# Fitting a minibinder to a DNA transformation protein

Our target is a DNA transformation protein from Oryzomicrobium. The site is a largely hydrophobic surface of strands and loops, with a few charged side chains and a stretch of helix alongside.

Here is the target: MPDDDLTWLLDRLAPLGRVSARRMFGSRGLYCDGVFFAIYSDGQLYLKADDGNRDDFTRLGLTPLTFQAPSGRVQVLPYYPLPDEAADDDGALWRWCRSAIAAGLRRGRPTPGQRGRHRTATADPT

And here is our starting binder, three helices in 64 residues: SWASERQLRILLFFFSMALAYEQGTGLKPGTPEYAEAKEMHEIFHENFTPEQLEELRKIAEKMQ

Modelled complex:
């Protein structure tokens, strides 16, 4: 896969922070300051969601990535397509990506009382 | 069956995170990377039997 469209995307995302990509299986995982927040595959960007931002996607009628196991079960992966408003609007693109980065940061924080540690989010590249 | 090649490639990307968690290497607890890998590990083990996970690993090896 040529990297020209990914390079352009990473340049557009530079205001978010240190944005990088990791390649596997022809897909790219996107990280901002070490926080995984999106996957980019075949020109499609899918953004991380959690309970904190899911409604923003579902109110637009967007549905998350899914897969069907051999048994016929359907499993949801909490990643939603980039909303259409962001296609030609950098402000919208950054807003949605910041929402995904926030979801990634929330995932890295221990639930209060579960781990017994005082923690702040840590951004490490991988 | 897998719905599309793109969906399979994305699934395998996340499966590689689950494998990294299972192997316990290169991931530091309390980081977002560890939490994501752990979540993926849980998702895959809740949805696939050990035999199905081995089949998925073989597919991943072929597609690398």
């Amino acid at each position: 896969m040529p990297d020209d469209d990914l390079t352009w995307l990473l340049d557009r995302l530079a205001p978010l922070g240190r944005v990088s990509a990791r390649r596997m299986f022809g897909s790219r995982g996107l990280y901002c300051d070490g926080v995984f927040f999106a996957i980019y595959s075949d020109g499609q960007l899918y953004l991380k969601a959690d309970d904190g931002n899911r409604d923003d996607f579902t109110r637009l009628g967007l549905t998350p990535l899914t897969f069907q196991a051999p048994s016929g079960r359907v499993q949801v992966l909490p990643y939603y397509p980039l909303p259409d408003e962001a296609a030609d609007d950098d402000g919208a693109l950054w807003r949605w990506c910041r929402s995904a980065i926030a979801a990634g940061l929330r995932r890295g924080r221990p639930t209060p009382g579960q781990r017994g540690r005082h923690r702040t989010a840590t951004a490490d590249p991988t | 069956s897998w719905a599309s090649e793109r969906q399979l490639r994305i699934l395998l990307f996340f499966f590689s995170m689950a494998l990294a968690y299972e192997q316990g290497t290169g991931l530091k607890p309390g980081t977002p990377e560890y939490a994501e890998a752990k979540e993926m590990h849980e998702i895959f083990h809740e949805n696939f039997t050990p035999e199905q996970l081995e089949e998925l690993r073989k597919i991943a090896e072929k597609m690398q």

The binder's first helix lays F13 and F14 against target F36 and I39. Its second brings glutamates to target K48 and R107, and its third rests on target F25. Every structure and outcome here is computed, so our verdicts describe the quality of a predicted interface, untested by experiment.

We compare each mutant with the best so far, which we call the working design.

## R9K

We begin with R9K, and the modelled interface holds about level. In the first helix, lysine keeps arginine's salt bridge to target D42 and its contact with F25, while also reaching G26. Either positive side chain seems to serve. We stay with the starting design.

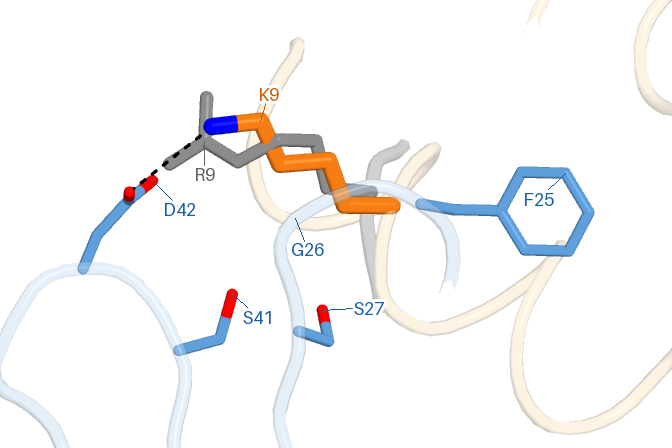
R9K near target F25, G26 and D42, with the old side chain gray, the new one orange and target residues blue. Dashes in these pictures mark polar contacts in a single prediction; only those that persist from model to model count as bonds in the text.

## A35G, E39L and N47S

With A35G, E39L and N47S, all in the second helix, the modelled interface improves. Glycine only grazes target R107, where alanine packs. Leucine still lies against R107 but gives up glutamate's salt bridges to it and to target K48. Serine keeps a hydrogen bond to target Q75, losing asparagine's contacts with F67 and R73.

These losses don't explain the gain, and we can't credit any single mutation. All three enter the working design.

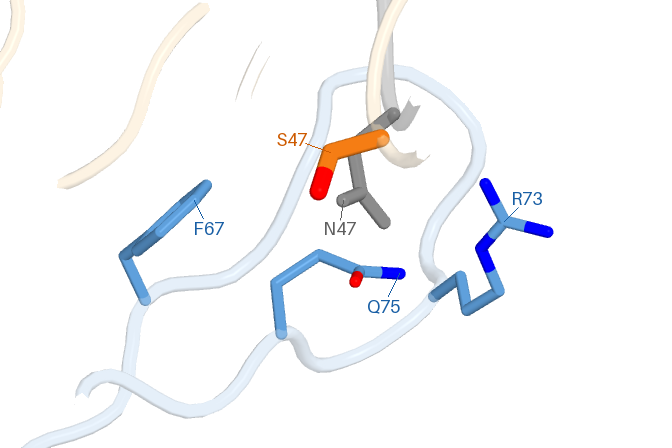
N47S beside target F67, R73 and Q75.

## E33N

E33N improves the modelled interface. Glutamate in this binder loop has no lasting partner on the target, whereas asparagine hydrogen-bonds to the backbone of target G34 and F36. Its short amide can both donate and accept hydrogen bonds, which probably suits exposed backbone. Nearby, binder E36 gains a salt bridge to target R107, while binder P32 eases off target G108. We keep N33.

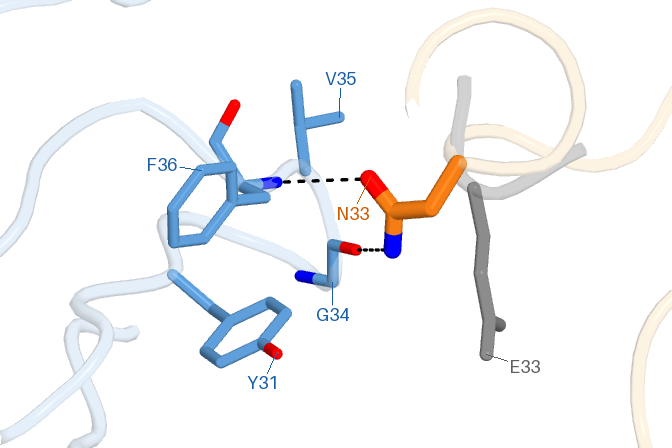
E33N with target Y31, G34, V35 and F36.

## E36P and F48L

Pair E36P with F48L, and the modelled interface deteriorates sharply. Proline loses glutamate's salt bridges to target K48 and R107 and its hydrogen bond to Y79, and it may distort the second helix too. In the following loop, leucine meets target A69 in place of phenylalanine's F67 and P70. Either mutation could be responsible, and we keep neither.

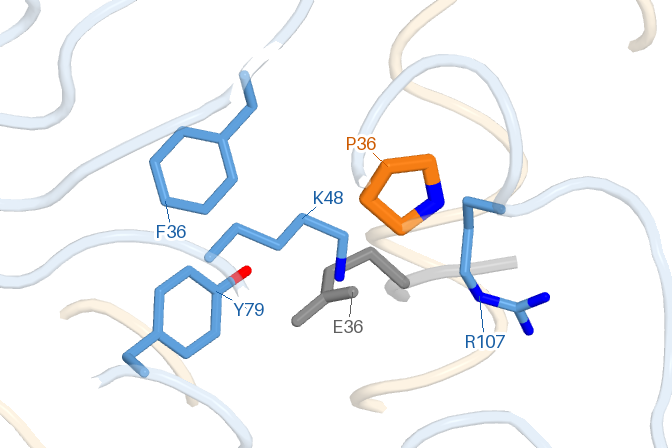
E36P among target F36, K48, Y79 and R107.

## R9A, G30A and E36G

Next come R9A, G30A and E36G, and the modelled interface deteriorates. Alanine at 9 cannot form the salt bridge to target D42, and glycine at 36 loses those to target K48 and R107. Binder loop position 30 makes no persistent contact either way. Lost charge pairing is a plausible cause, and the working design stands.

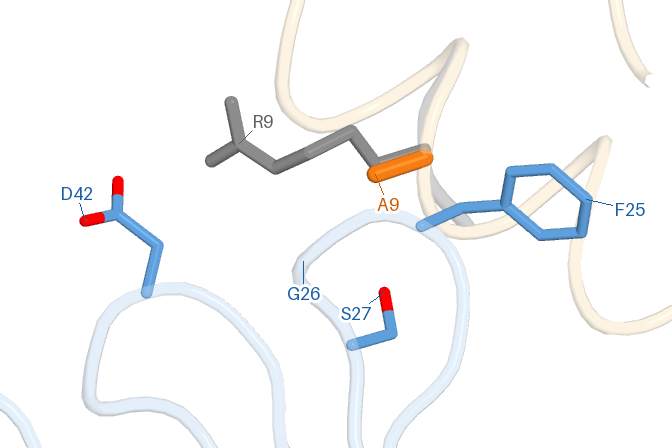
R9A beside target F25, S27 and D42.

## R9K, F13I and E36N

Under R9K, F13I and E36N, the modelled interface deteriorates. Isoleucine holds target M24 and I39 but misses G29 and F36, which the ring reaches. Asparagine hydrogen-bonds to target K48 and Y79 but has no charge for salt bridges. Since R9K alone makes little difference, suspicion falls on the other two. We set all three aside.

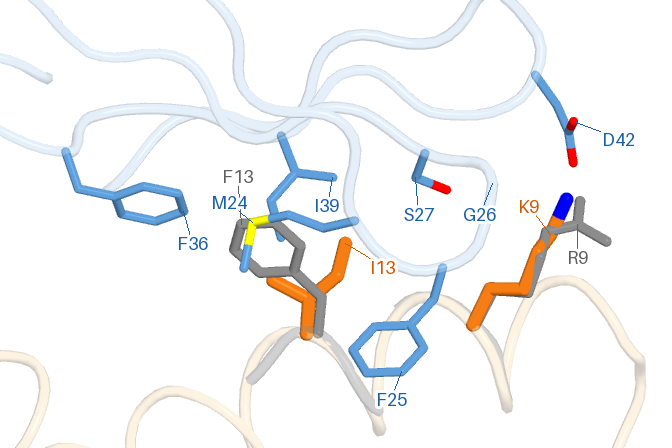
F13I and R9K with target M24, F25, F36, I39 and D42.

## A3L and M17W

A3L and M17W together improve the modelled interface. In the first helix, methionine touches target F36, while tryptophan's broad ring spans both F36 and Y31. Binder R6 also gains a salt bridge to target D42. Position 3 has no stable contact before or after, so aromatic packing is the likelier explanation, though it isn't isolated. Both mutations go forward.

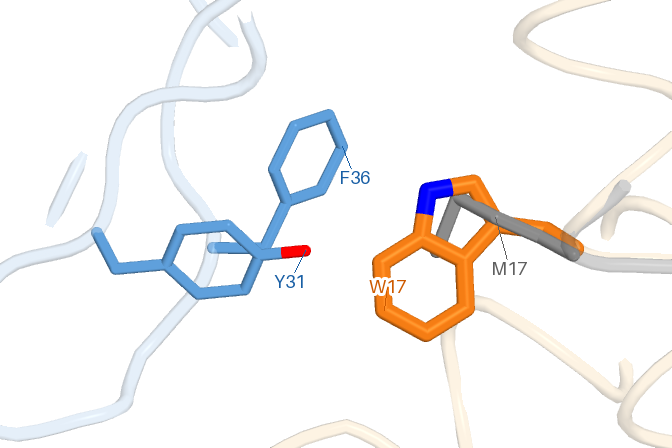
M17W next to target Y31 and F36.

## F13N

With F13N, the modelled interface deteriorates. Asparagine retains target M24 and I39 and adds a hydrogen bond to S27, but loses the ring's packing against R28, G29 and F36. Apparently the polar bond can't repay that lost surface. F13 stays.

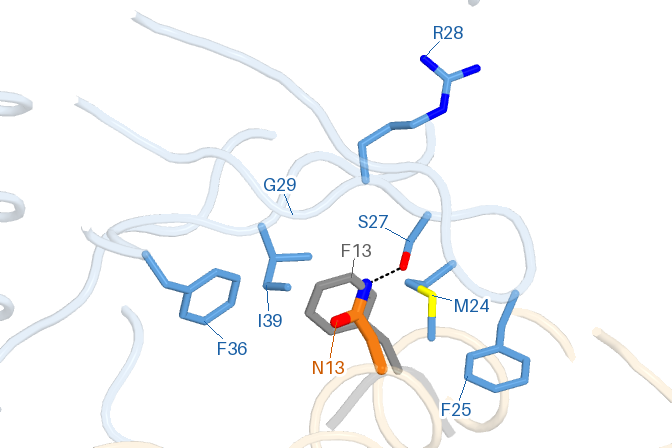
F13N among target M24, S27, R28, G29, F36 and I39.

## F14Y and I43Y

Now take F14Y and I43Y: the modelled interface deteriorates severely. In the working design, F14 nestles among target F36, I39, L77 and Y79, and second-helix I43 meets target F67. The mutant can't be placed reliably on the target, so crowding by the tyrosines is only a guess. We drop both.

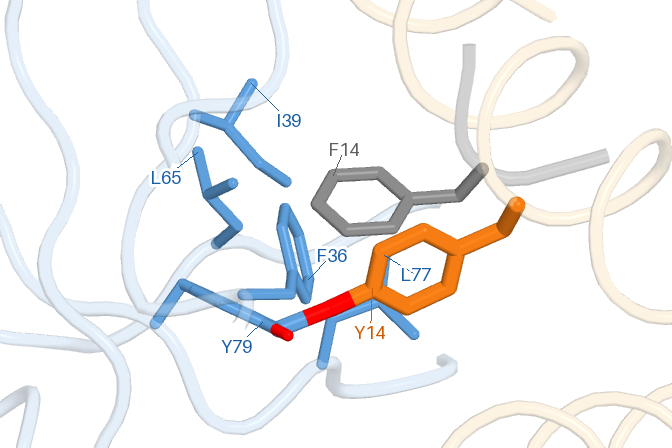
F14Y with target F36, I39, L77 and Y79.

## F14Y

When F14Y comes alone, the modelled interface deteriorates. Tyrosine touches the same target residues as phenylalanine, so the contacts offer no explanation. Perhaps its hydroxyl is costly to bury among hydrophobic neighbours. The larger setback for the pair suggests that I43Y adds harm. We retain F14.

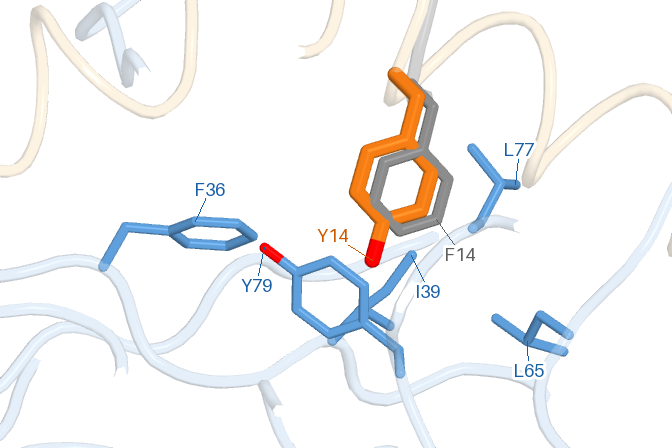
F14Y amid target F36, I39, L65, L77 and Y79.

## F13Y, E36R and E46R

Combine F13Y, E36R and E46R, and the modelled interface deteriorates greatly. There is no trustworthy pose to inspect. Arginine at 36 would plausibly repel target K48 and R107, glutamate's partners. But tyrosine also brings a hydroxyl to F13's largely nonpolar surroundings, and binder E46 has a backbone hydrogen bond with target R73 that could be disturbed. None is adopted.

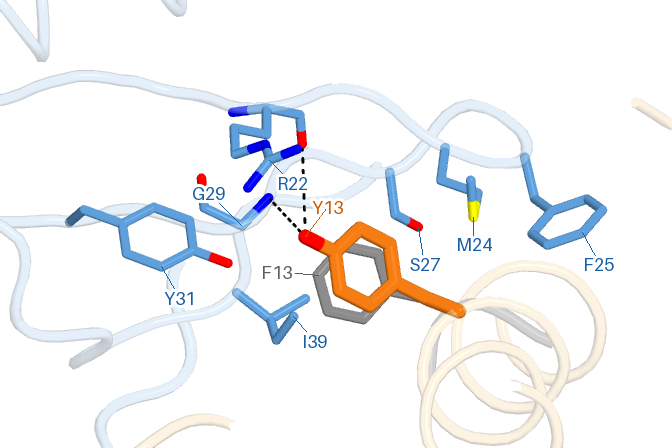
F13Y near target M24, G29, Y31 and I39.

## A60S

A60S leaves the modelled interface essentially unchanged. Alanine in the third helix rests against target F25, and the more polar serine only brushes it. This small contact seems to matter little, and the working design keeps alanine.

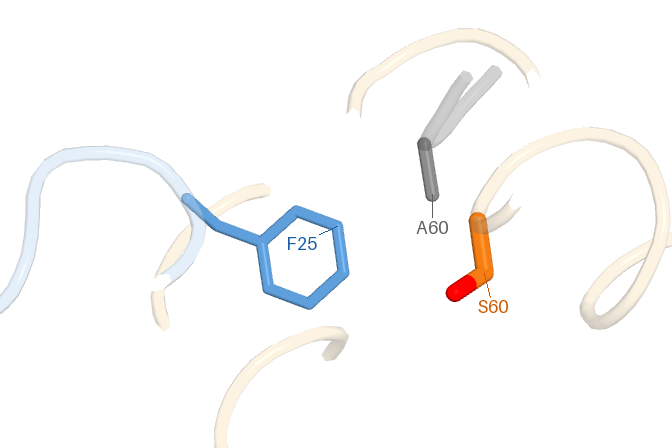
A60S beside target F25.

## P32S, E42L and A60P

With P32S, E42L and A60P, the modelled interface deteriorates steeply. Loop residue 32 goes from glancing contacts to a hydrogen bond with the backbone of target G104, and binder position 42 remains without a steady partner. Proline at 60 still meets target F25, but binder Q64 loses it. Proline may disrupt the third helix, though we can't separate the mutations. We discard them.

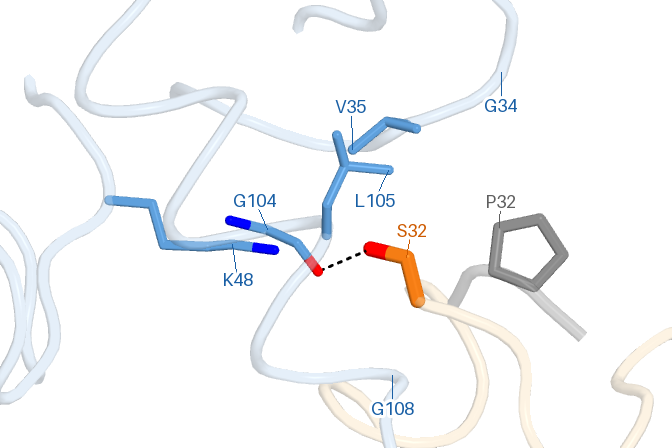
P32S near target G34, V35, G104 and G108.

## G35V

G35V makes the modelled interface deteriorate. Valine packs against target R107, which glycine only skims, and binder P32 gains target L105. Added contact doesn't account for a loss; perhaps a branched side chain fits awkwardly this early in the second helix. Glycine remains.

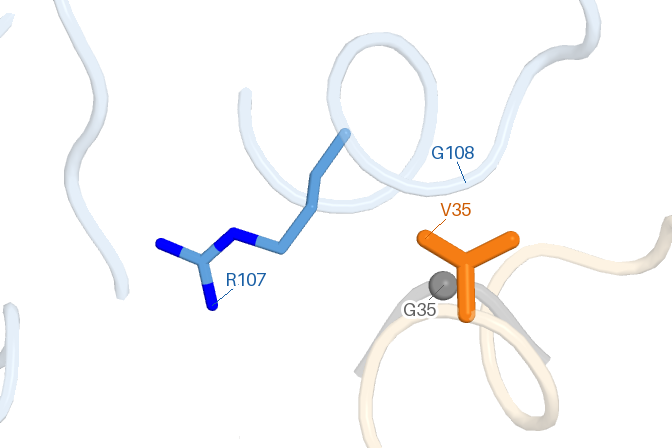
G35V alongside target R107 and G108.

## F14E and E42L

For F14E with E42L, the modelled interface deteriorates by a wide margin. Glutamate keeps target I39 and Y79 but loses the ring's contacts with F36 and L77. Binder position 42 again has no regular partner. A charge in the hydrophobic patch is the likely problem, although E42L is never tested alone. Neither carries forward.

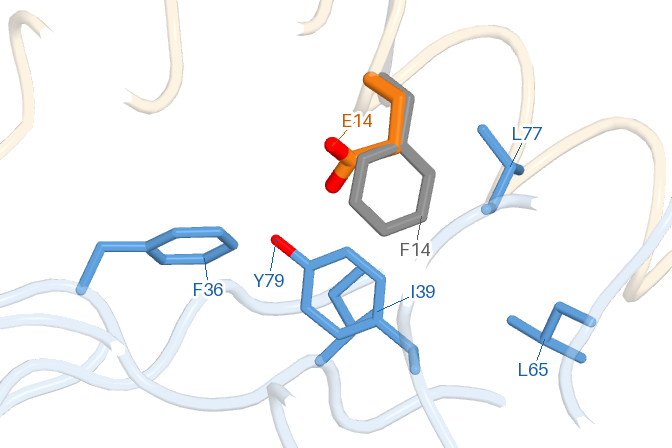
F14E among target F36, I39, L77 and Y79.

## L39N and Q52E

Introduce L39N and Q52E, and the modelled interface deteriorates. Asparagine, like leucine, lies against target R107. In the third helix, glutamate keeps target P70 and adds hydrogen bonds to S71. But the binder shifts: its Q7 and I10 take over target F67 from I43 and S47, and S47 loses its hydrogen bond to target Q75. Loosening the second helix's hold may outweigh the new bonds. We keep the working design.

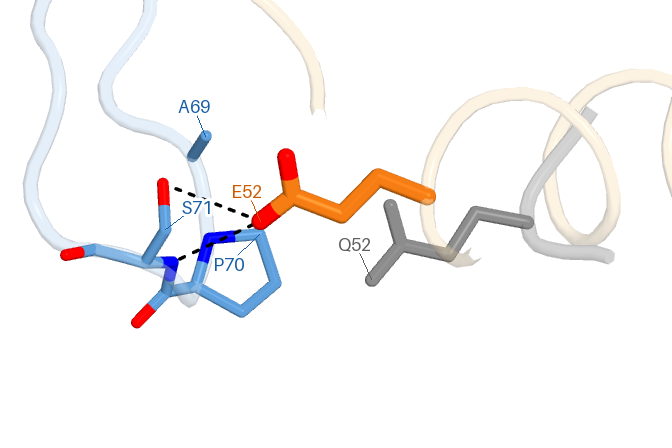
Q52E beside target A69, P70 and S71.

## What this target wants

Our best design carries A3L, M17W, E33N, A35G, E39L and N47S. Its modelled interface is confidently predicted and greatly improved over the start.

Here is its sequence: SWLSERQLRILLFFFSWALAYEQGTGLKPGTPNYGEAKLMHEIFHESFTPEQLEELRKIAEKMQ

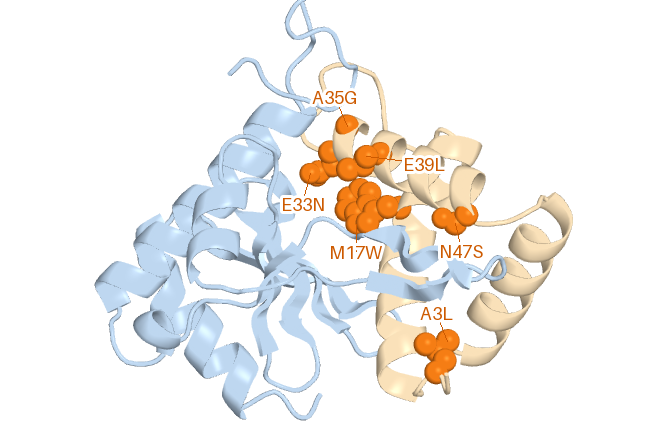
The final complex, with the target pale blue, the binder pale orange and side chains that differ from the start as orange spheres.

The predictions favor an aromatic face on the binder's first helix, with phenylalanines at 13 and 14 covering target F36 and I39. Tryptophan at 17 extends that face to target Y31, though its evidence comes from a double mutant.

Around this core they favor asparagine at binder position 33 for the target's backbone, and glutamate at 36 for target K48, R107 and Y79. Every mutant replacing E36 fares worse, always with other mutations present. Glycine is preferred to valine at binder position 35, while 9 accepts arginine or lysine, and 60 alanine or serine.

They argue against polar or charged replacements for the two phenylalanines and, more tentatively, against prolines within the helices or changes that draw the second helix off target F67. In these models, a new hydrogen bond seems to pay only when the surrounding packing survives.